Q: What surface of D-aminoacyl-tRNA deacylase from Clostridium beijerinckii does this 73-residue minibinder cover?

The target sequence is MRAVVQRVSSSSVCVDGDIIGEIGVGFNVLIGISKDDTFEDLKYIKDKIINLRVFHDENDKMNLSLLDIKGEILVISQFTLYGDCRKGRRPNFMEAQGGEEAKKLYEEFLDLLKTSNLKVECGEFGADMKVKINNDGPVTILLDSKRNF

The starting binder is GSPDDEYRVSIELRSKGVTRTFDYVVKKKELTQATFAALLVDAGKEFKPVVGDDDDDPDALIVDANITAEKLN

Predicted structure:
Amino acid sequence: MRAVVQRVSSSSVCVDGDIIGEIGVGFNVLIGISKDDTFEDLKYIKDKIINLRVFHDENDKMNLSLLDIKGEILVISQFTLYGDCRKGRRPNFMEAQGGEEAKKLYEEFLDLLKTSNLKVECGEFGADMKVKINNDGPVTILLDSKRNF
Amino acid sequence: GSPDDEYRVSIELRSKGVTRTFDYVVKKKELTQATFAALLVDAGKEFKPVVGDDDDDPDALIVDANITAEKLN
């Protein structure tokens, strides 16, 4: 499972002109789920998201987690995170991968995040989504549960 | 512009005083958040060995990322 996590002052997602998810201070999270992901992959990414210390404390040091600040999470399913990017001039990442198995894991991941008692908002799985991201920083975090970073 | 026009997408990653830029060529129709996220993951895989592991979270890559696009004609 892969994630691109962006620290935001606010973020929202629209489908067909309607805002279907919206958060204030916290994380915008793009996730990619592979068919060989298990509960352990989901748990790894969830634990990283809620515990990474990337929010500034009163001394301007990144010592606070999403949990510490009671931040909010917007989750966007983005299968292109497993797209085949060839080095050089022309990457190949135009196929969105969907499926009932990927949707089930996505929903399980949302349920895992909700156990944190933080506000969890989400997009619509497989939809053509427009995401607005007000970066705070910027601070971008790249995660791979298979540790290919 | 045409949807088949080519753009250079440059991803500049900065962490721990190290800066690297990664260039990609895409079509105008590919200038989407989905594309930029995929390119960012690819650039991150190249950047992490250069910057080294984070002390607190060695499996995470924490960066300042700047993404720009320039038409090639």
């Amino acid at each position: 499972m892969r994630a691109v996590v962006q620290r935001v002052s606010s973020s929202s997602v629209c489908v067909d002109g309607d805002i279907i998810g919206e958060i204030g201070v916290g994380f915008n999270v793009l996730i990619g789920i592979s068919k060989d992901d298990t509960f352990e992959d989901l748990k790894y990414i969830k634990d990283k998201i809620i515990n990474l210390r990337v929010f500034h404390d009163e001394n301007d040091k990144m010592n606070l987690s999403l949990l510490d600040i009671k931040g909010e999470i917007l989750v966007i399913s983005q299968f292109t995170l497993y797209g085949d990017c060839r080095k050089g001039r022309r990457p190949n990442f135009m196929e969105a991968q969907g499926g009932e198995e990927a949707k089930k894991l996505y929903e399980e991941f949302l349920d895992l995040l909700k156990t944190s008692n933080l506000k969890v908002e989400c997009g619509e799985f497989g939809a053509d989504m427009k995401v607005k991201i007000n970066n705070d920083g910027p601070v971008t975090i790249l995660l791979d549960s298979k540790r290919n970073f | 512009g045409s949807p088949d026009d080519e753009y250079r997408v440059s991803i500049e990653l900065r962490s721990k005083g190290v800066t690297r830029t990664f260039d990609y060529v895409v079509k105008k129709k590919e200038l989407t958040q989905a594309t930029f996220a995929a390119l960012l993951v690819d650039a991150g895989k190249e950047f992490k060995p250069v910057v080294g592991d984070d002390d607190d979270d060695p499996d995470a890559l924490i960066v300042d990322a700047n993404i720009t696009a320039e038409k090639l004609n």

A: It covers a target strand running through Thr140 and Leu142, the tail ending at Phe149, and nearby helices and loops. The binder's third strand pairs with that strand, its helix lies against the target's Thr80, Cys85 and Phe149, and an acidic binder loop faces the target's Tyr44, Lys48 and Arg147. All structures and binding changes here are computed, and none is confirmed by measurement.

Q: Classify the predicted effect of mutating the binder's leucine 61 to proline: enhancing, neutral, or detrimental?

A: Severely detrimental. Leu61, in the third strand, packs against the target's Leu142 and hydrogen-bonds with it backbone to backbone. The variant has no reliable docked position. Proline lacks an amide hydrogen, so it probably disrupts the strand pairing.

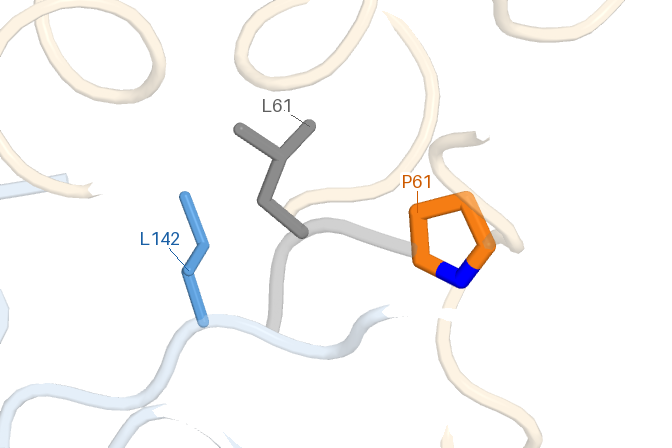
Leucine 61 to proline, overlaid on the earlier pose beside target Leu142, with the old side chain gray, the new one orange and the target blue. The close-ups each come from a single predicted structure, whose polar contacts are dashed; the text counts only contacts that most of the models share.

Q: Weaker or stronger in prediction: the binder with leucine 61 to aspartate?

A: Much weaker, again without a dependable pose. Aspartate keeps the amide hydrogen but would put a charge against the target's nonpolar Leu142, which suggests that the side chain matters too.

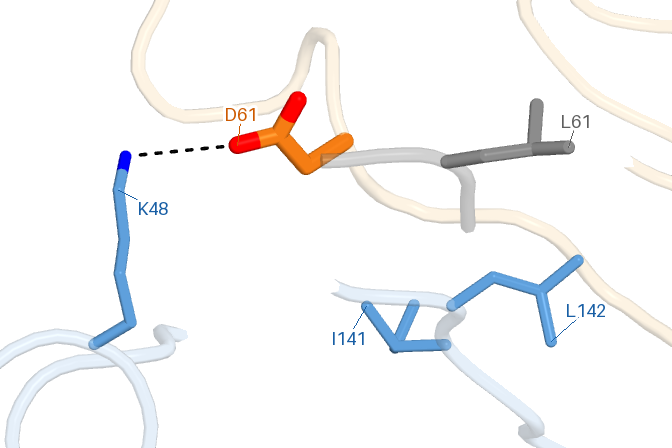
Leucine 61 to aspartate, with target Lys48, Ile141 and Leu142.

Q: Does glutamine 33 to leucine improve predicted binding?

A: No, it's roughly neutral. Gln33, in the binder's helix, rests on the target's Val131. Leucine also reaches the target's Leu30 and Ile133, a sensible hydrophobic match that brings no evident gain.

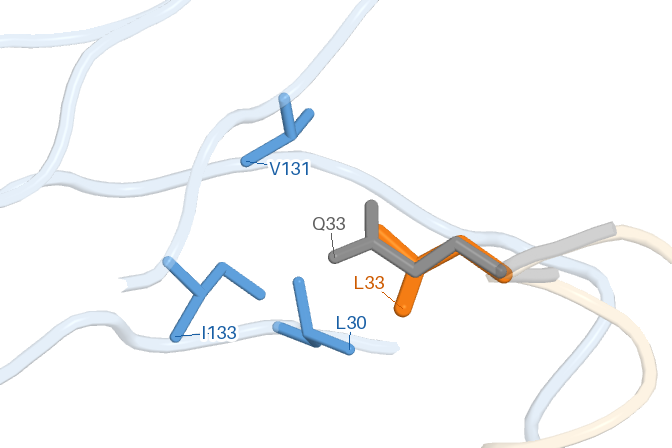
Glutamine 33 to leucine, with target Leu30, Val131 and Ile133.

Q: How would you classify the modelled effect of leucine 61 to tryptophan with valine 63 to leucine?

A: Detrimental. The original residues pair with the target's Leu142 and Thr140, respectively, and the variant's placement is uncertain. Larger side chains may crowd the paired strands, but neither mutation can be singled out.

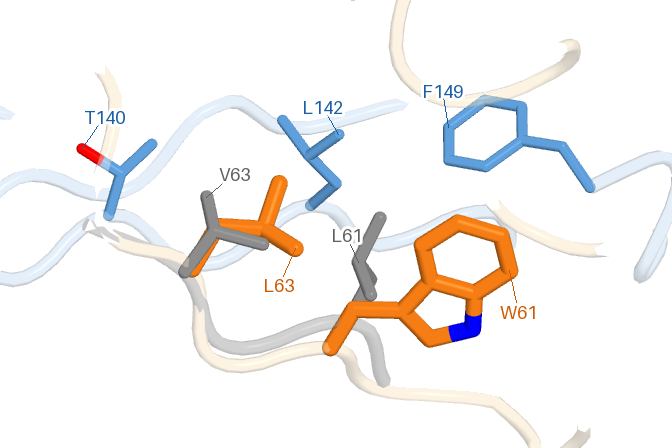
Leucine 61 to tryptophan and valine 63 to leucine, with target Thr140, Leu142 and Phe149.

Q: Is binding expected to be weaker or stronger with lysine 45 to methionine?

A: Far weaker. Lys45, in the binder's helix, lies against the target's Phe149 and near its positively charged Arg2. Methionine would remove that repulsion, yet no convincing pose emerges. The lysine's amino group may contribute something these contacts don't show.

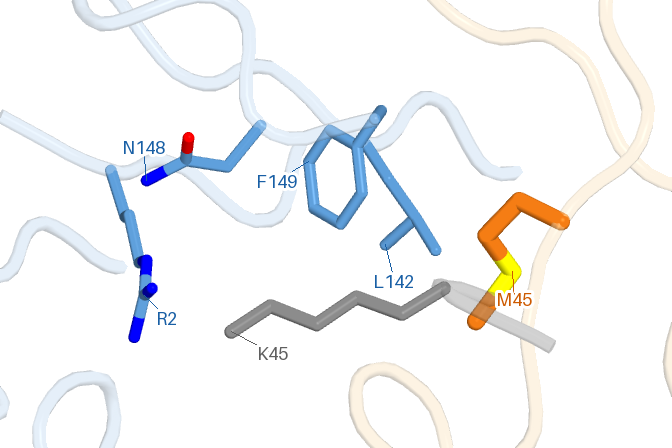
Lysine 45 to methionine, overlaid on the earlier pose, with target Arg2, Leu142, Asn148 and Phe149.

Q: Does lysine 48 to tryptophan improve modelled binding?

A: No, it's about the same. The binder's Lys48, further along the helix, touches the target's Phe149 and hydrogen-bonds to its backbone. Tryptophan keeps only the packing, with its broad ring perhaps compensating for the lost bond.

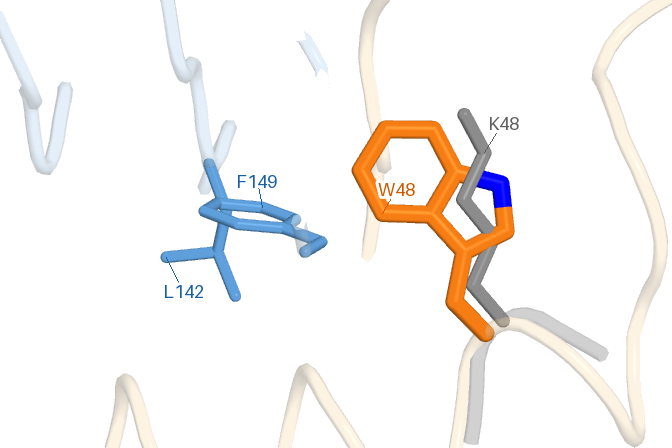
Lysine 48 to tryptophan, with target Leu142 and Phe149.

Q: Enhancing, neutral, or detrimental in prediction: threonine 35 to serine with leucine 61 to arginine?

A: Strongly detrimental, with no trustworthy pose. Thr35, in the binder's helix, has no lasting target contact, so a charge beside the target's Leu142 is the likelier cause, though the mutations aren't separated.

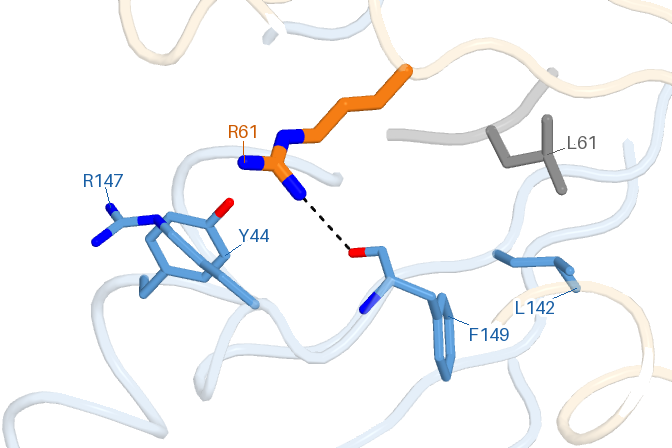
Leucine 61 to arginine, with target Tyr44, Leu142, Arg147 and Phe149.

Q: Weaker or stronger, as computed: the binder with lysine 48 to arginine?

A: Stronger, and this variant becomes the current lead. Arginine keeps both the packing and the hydrogen bond with the target's Phe149, and its flat guanidinium group may fit there better. Elsewhere, the binder's Gln33 gains a hydrogen bond to the backbone of target Val131, and its Lys27 no longer sits near the like-charged target Arg90.

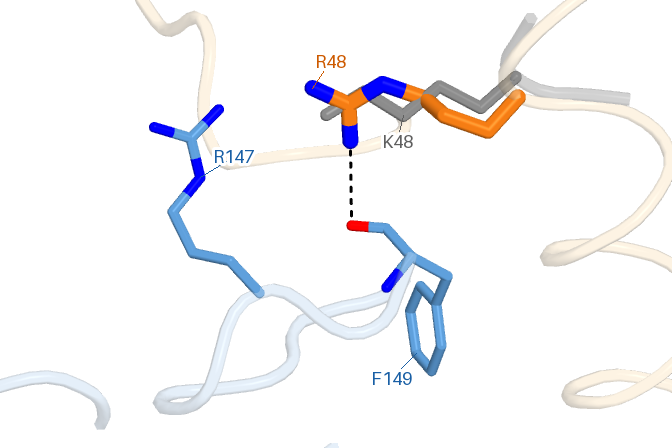
Lysine 48 to arginine, with target Arg147 and Phe149.

Q: Does valine 41 to phenylalanine improve predicted binding?

A: No, it's roughly neutral. Val41, in the binder's helix, touches the target's Leu81 and Phe149. The ring leaves Leu81 and reaches target residues including Arg2, Val4 and Leu142. However, the helix loses its hydrogen bonds to the target's Thr80 and Val131, so gains and losses may cancel.

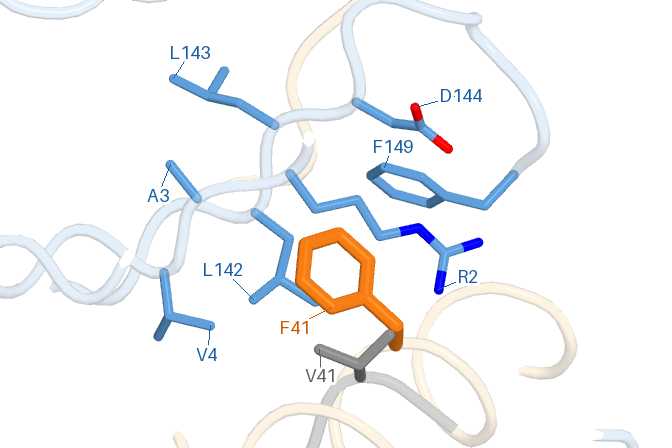
Valine 41 to phenylalanine, with target Arg2, Val4, Leu142 and Phe149 among its neighbors.

Q: Classify the expected effect of valine 63 to alanine.

A: Severely detrimental, leaving no well-defined pose. Val63 packs against the target's Thr140 and pairs with its backbone. Alanine offers less surface and favors strands less, which may loosen the pairing.

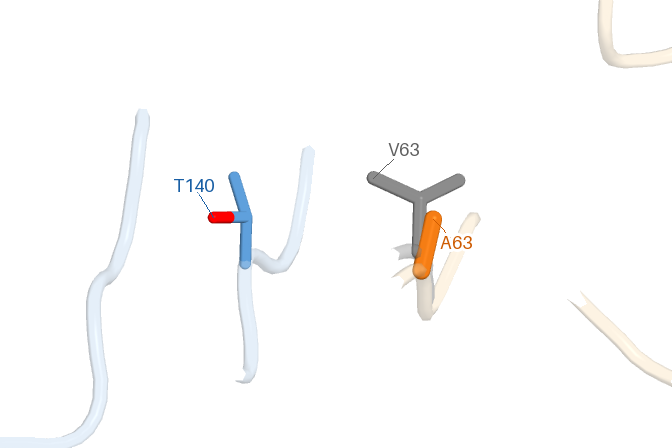
Valine 63 to alanine, with target Thr140.

Q: Is modelled binding weaker or stronger with leucine 61 to glutamine plus alanine 65 to tyrosine?

A: Much weaker, and the docking is unreliable. Glutamine would bring a polar group to the target's Leu142. Tyrosine adds bulk further along the strand, where Ala65 only grazes the target's Pro138 and Thr140. Either could be responsible.

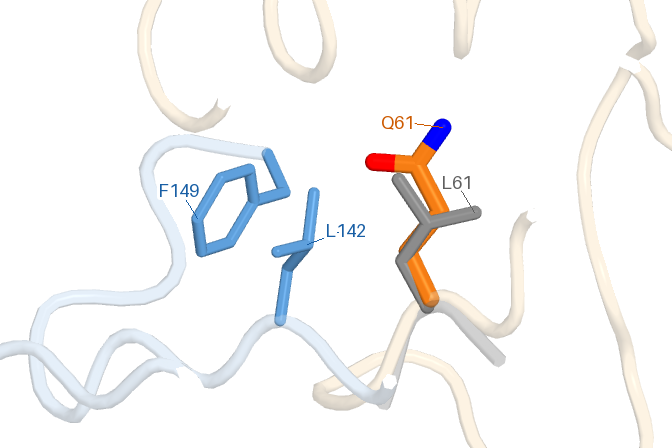
Leucine 61 to glutamine, with target Leu142 and Phe149.

Q: Does lysine 45 to glutamate, together with leucine 61 to arginine, improve predicted binding?

A: No, it makes it far worse, with no credible pose. Glutamate might attract the target's Arg2, but the variant gives up both the lysine against target Phe149 and the leucine against target Leu142. Their separate costs are unknown here.

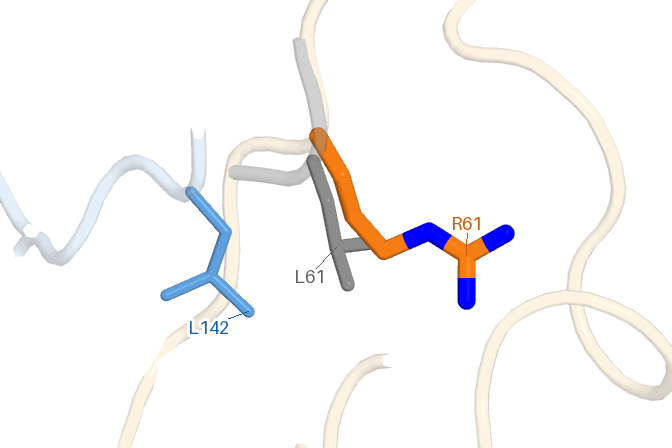
Leucine 61 to arginine, with target Leu142.

Q: How do the predictions classify glutamine 33 to tyrosine with aspartate 64 to tyrosine?

A: Detrimental. The binder's Tyr33 trades the hydrogen bond to target Val131 for bonds to target Gln6 and Asn28, and also packs against Leu30 and Ile133 there. Its Tyr64, in the third strand, keeps the target's Pro138 and adds Val139. Binder Val41 loses target Leu81, but the contacts don't clearly explain the decline or which mutation causes it.

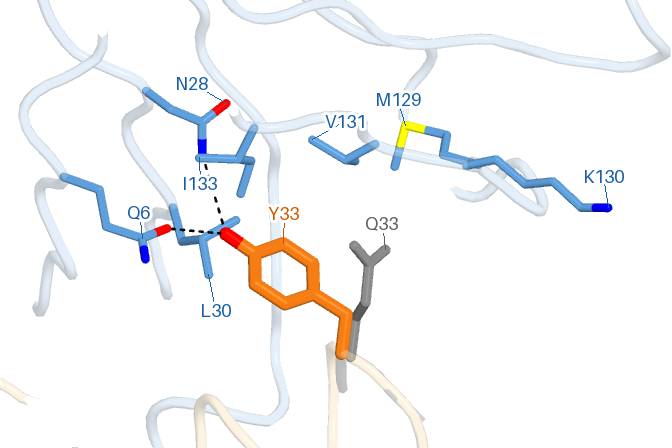
Glutamine 33 to tyrosine, with target Gln6, Asn28, Leu30, Val131 and Ile133.

Q: Weaker or stronger in prediction: the binder with alanine 60 to aspartate?

A: Weaker. Ala60, in the third strand, touches the target's Leu52. Aspartate exchanges that for a salt bridge with the target's Lys48, while binder Asp57 also loses Leu52 and binder Asp59 loses target Tyr44. The new ion pair apparently doesn't repay those losses.

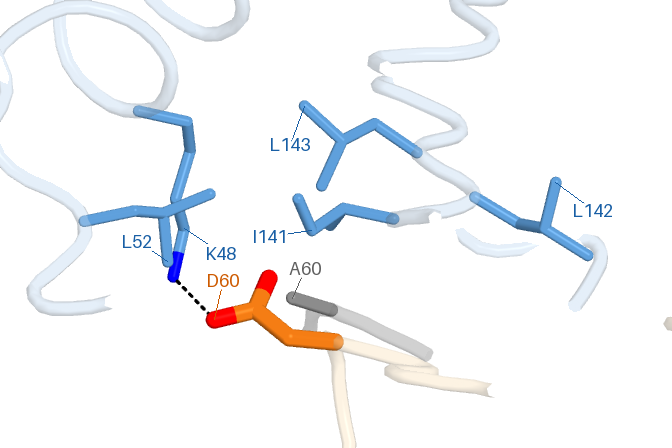
Alanine 60 to aspartate, with target Lys48, Leu52 and Leu142.

Q: Does aspartate 59 to arginine improve computed binding?

A: Yes, and the variant, which keeps Arg48, is now the current lead. Asp59, in the binder's loop, forms salt bridges with the target's Lys48 and Arg147 and a hydrogen bond with its Tyr44. Arginine gives these up but still packs against Tyr44, pairs backbones with target Asp144, and hydrogen-bonds to the backbone of target Ser145. Binder Asp57 takes over the bond to Tyr44. The gain plausibly comes from this reseating of the loop.

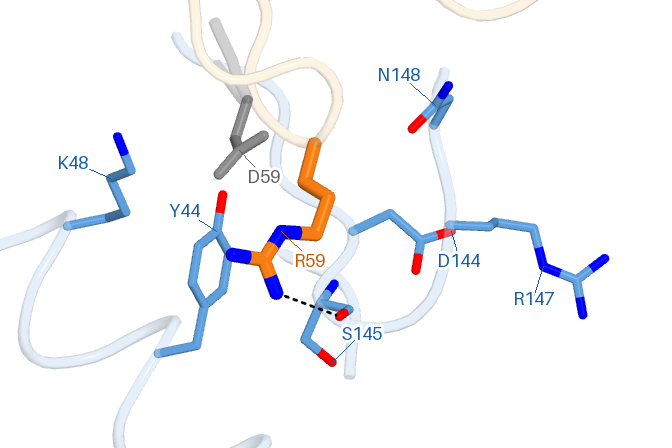
Aspartate 59 to arginine, with target Tyr44, Lys48, Asp144, Ser145 and Arg147.

Q: Classify the modelled effect of lysine 45 to leucine.

A: Strongly detrimental. Leucine loses the target's Phe149 and finds no stable partner. The whole binder shifts, picking up target Asp128 while its helix loses contacts with target Thr80 and Leu142. As with methionine, a nonpolar side chain seems unable to replace this lysine.

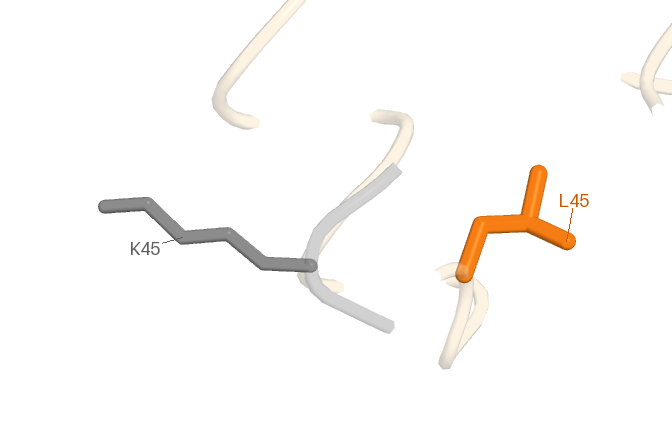
Lysine 45 to leucine, with the earlier binder overlaid on the new pose and no target residue near enough to draw.

Q: Is binding expected to be weaker or stronger with arginine 59 to isoleucine?

A: Far weaker. Isoleucine touches the target's Tyr44, Lys48 and Arg147, but the hydrogen bonds to its Asp144 and Ser145 disappear, as does binder Asp57's bond to Tyr44. Packing alone seems insufficient where both aspartate and arginine make polar contacts.

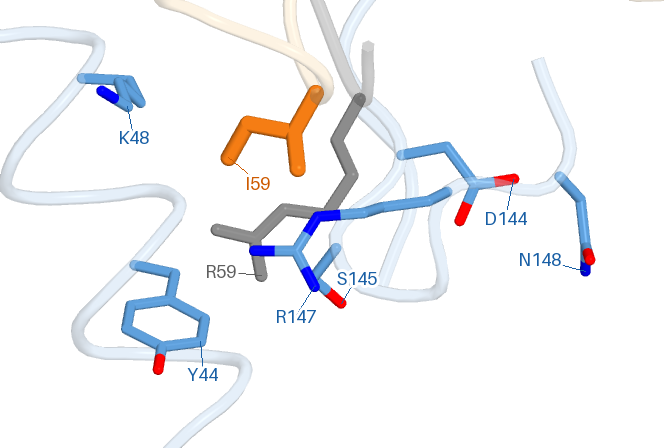
Arginine 59 to isoleucine, with target Tyr44, Lys48, Asp144, Ser145 and Arg147.

Q: Does aspartate 42 to asparagine, with glycine 52 to aspartate, improve predicted binding?

A: Yes, and both carry forward into the current lead. In the binder's helix, Asp42 only brushes the target's Arg86, whereas neutral Asn42 settles against its Cys85. Binder Val41 also regains target Leu81. The binder's loop position 52 has no persistent target contact before or after, but neither mutation can be credited alone.

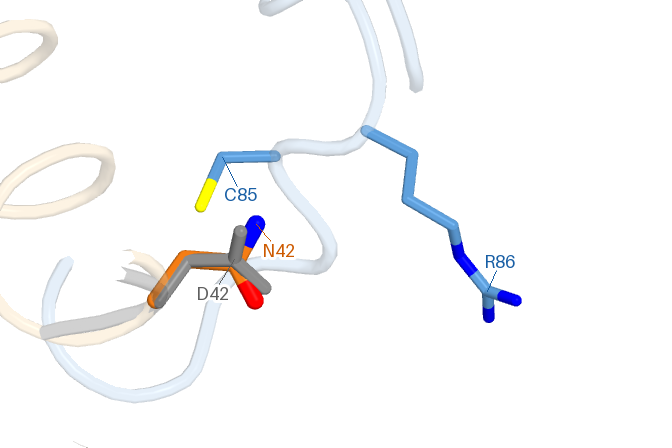
Aspartate 42 to asparagine, with target Cys85 and Arg86.

Q: Enhancing, neutral, or detrimental in prediction: leucine 61 to isoleucine?

A: Neutral, so the current lead keeps leucine. Isoleucine preserves the backbone pairing with the target's Leu142 and the packing against it and target Phe149. This suggests the position needs a nonpolar side chain of about this size.

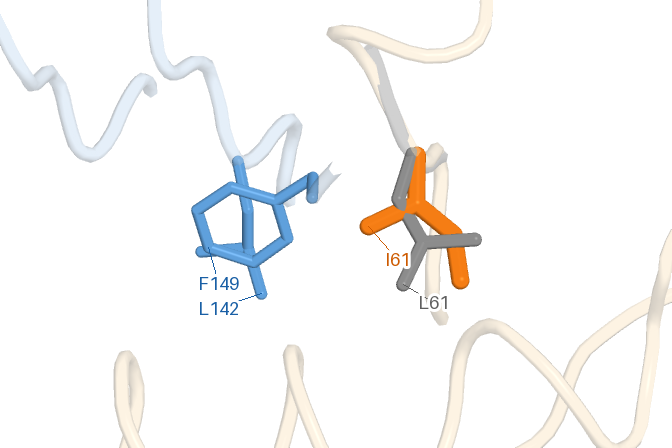
Leucine 61 to isoleucine, with target Leu142 and Phe149.

Q: Which design is best overall?

A: The one combining lysine 48 to arginine, aspartate 59 to arginine, aspartate 42 to asparagine and glycine 52 to aspartate. It has a confidently modelled interface and is predicted to bind far better than the start.

Its sequence is GSPDDEYRVSIELRSKGVTRTFDYVVKKKELTQATFAALLVNAGKEFRPVVDDDDDDPRALIVDANITAEKLN

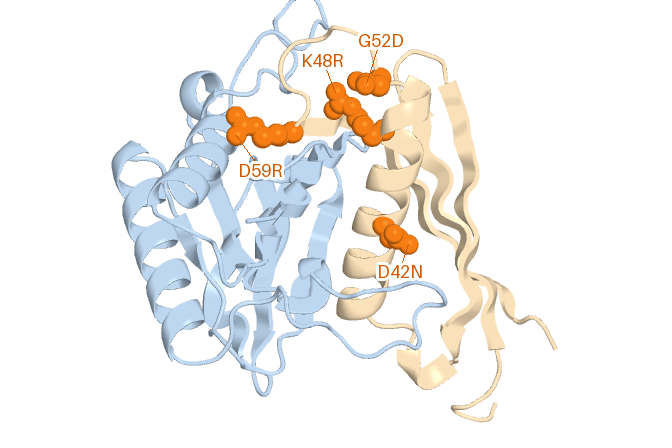
The whole final complex, with the target pale blue, the binder pale orange and the mutated side chains as orange spheres.

Q: What does this target want from a binder?

A: The predictions favor an intact strand paired with the target's Thr140 and Leu142, with valine at binder position 63 and leucine or isoleucine at 61.

In the binder's helix, they favor arginine at 48 against target Phe149, and lysine at 45. In the final model, that lysine forms a salt bridge with target Asp144 and a hydrogen bond to the backbone of target Asn148, which may explain why nonpolar replacements fare poorly. In the binder's loop, they favor arginine at 59, bonded to the target's backbone at Asp144 and Ser145. Asn42 and Asp52 in the binder are supported only as a pair.

The predictions argue against proline or charge at binder position 61, alanine at 63, aspartate at 60, and nonpolar side chains at 45 or 59. Extra hydrophobic contact at 33 or 41 brings no predicted gain.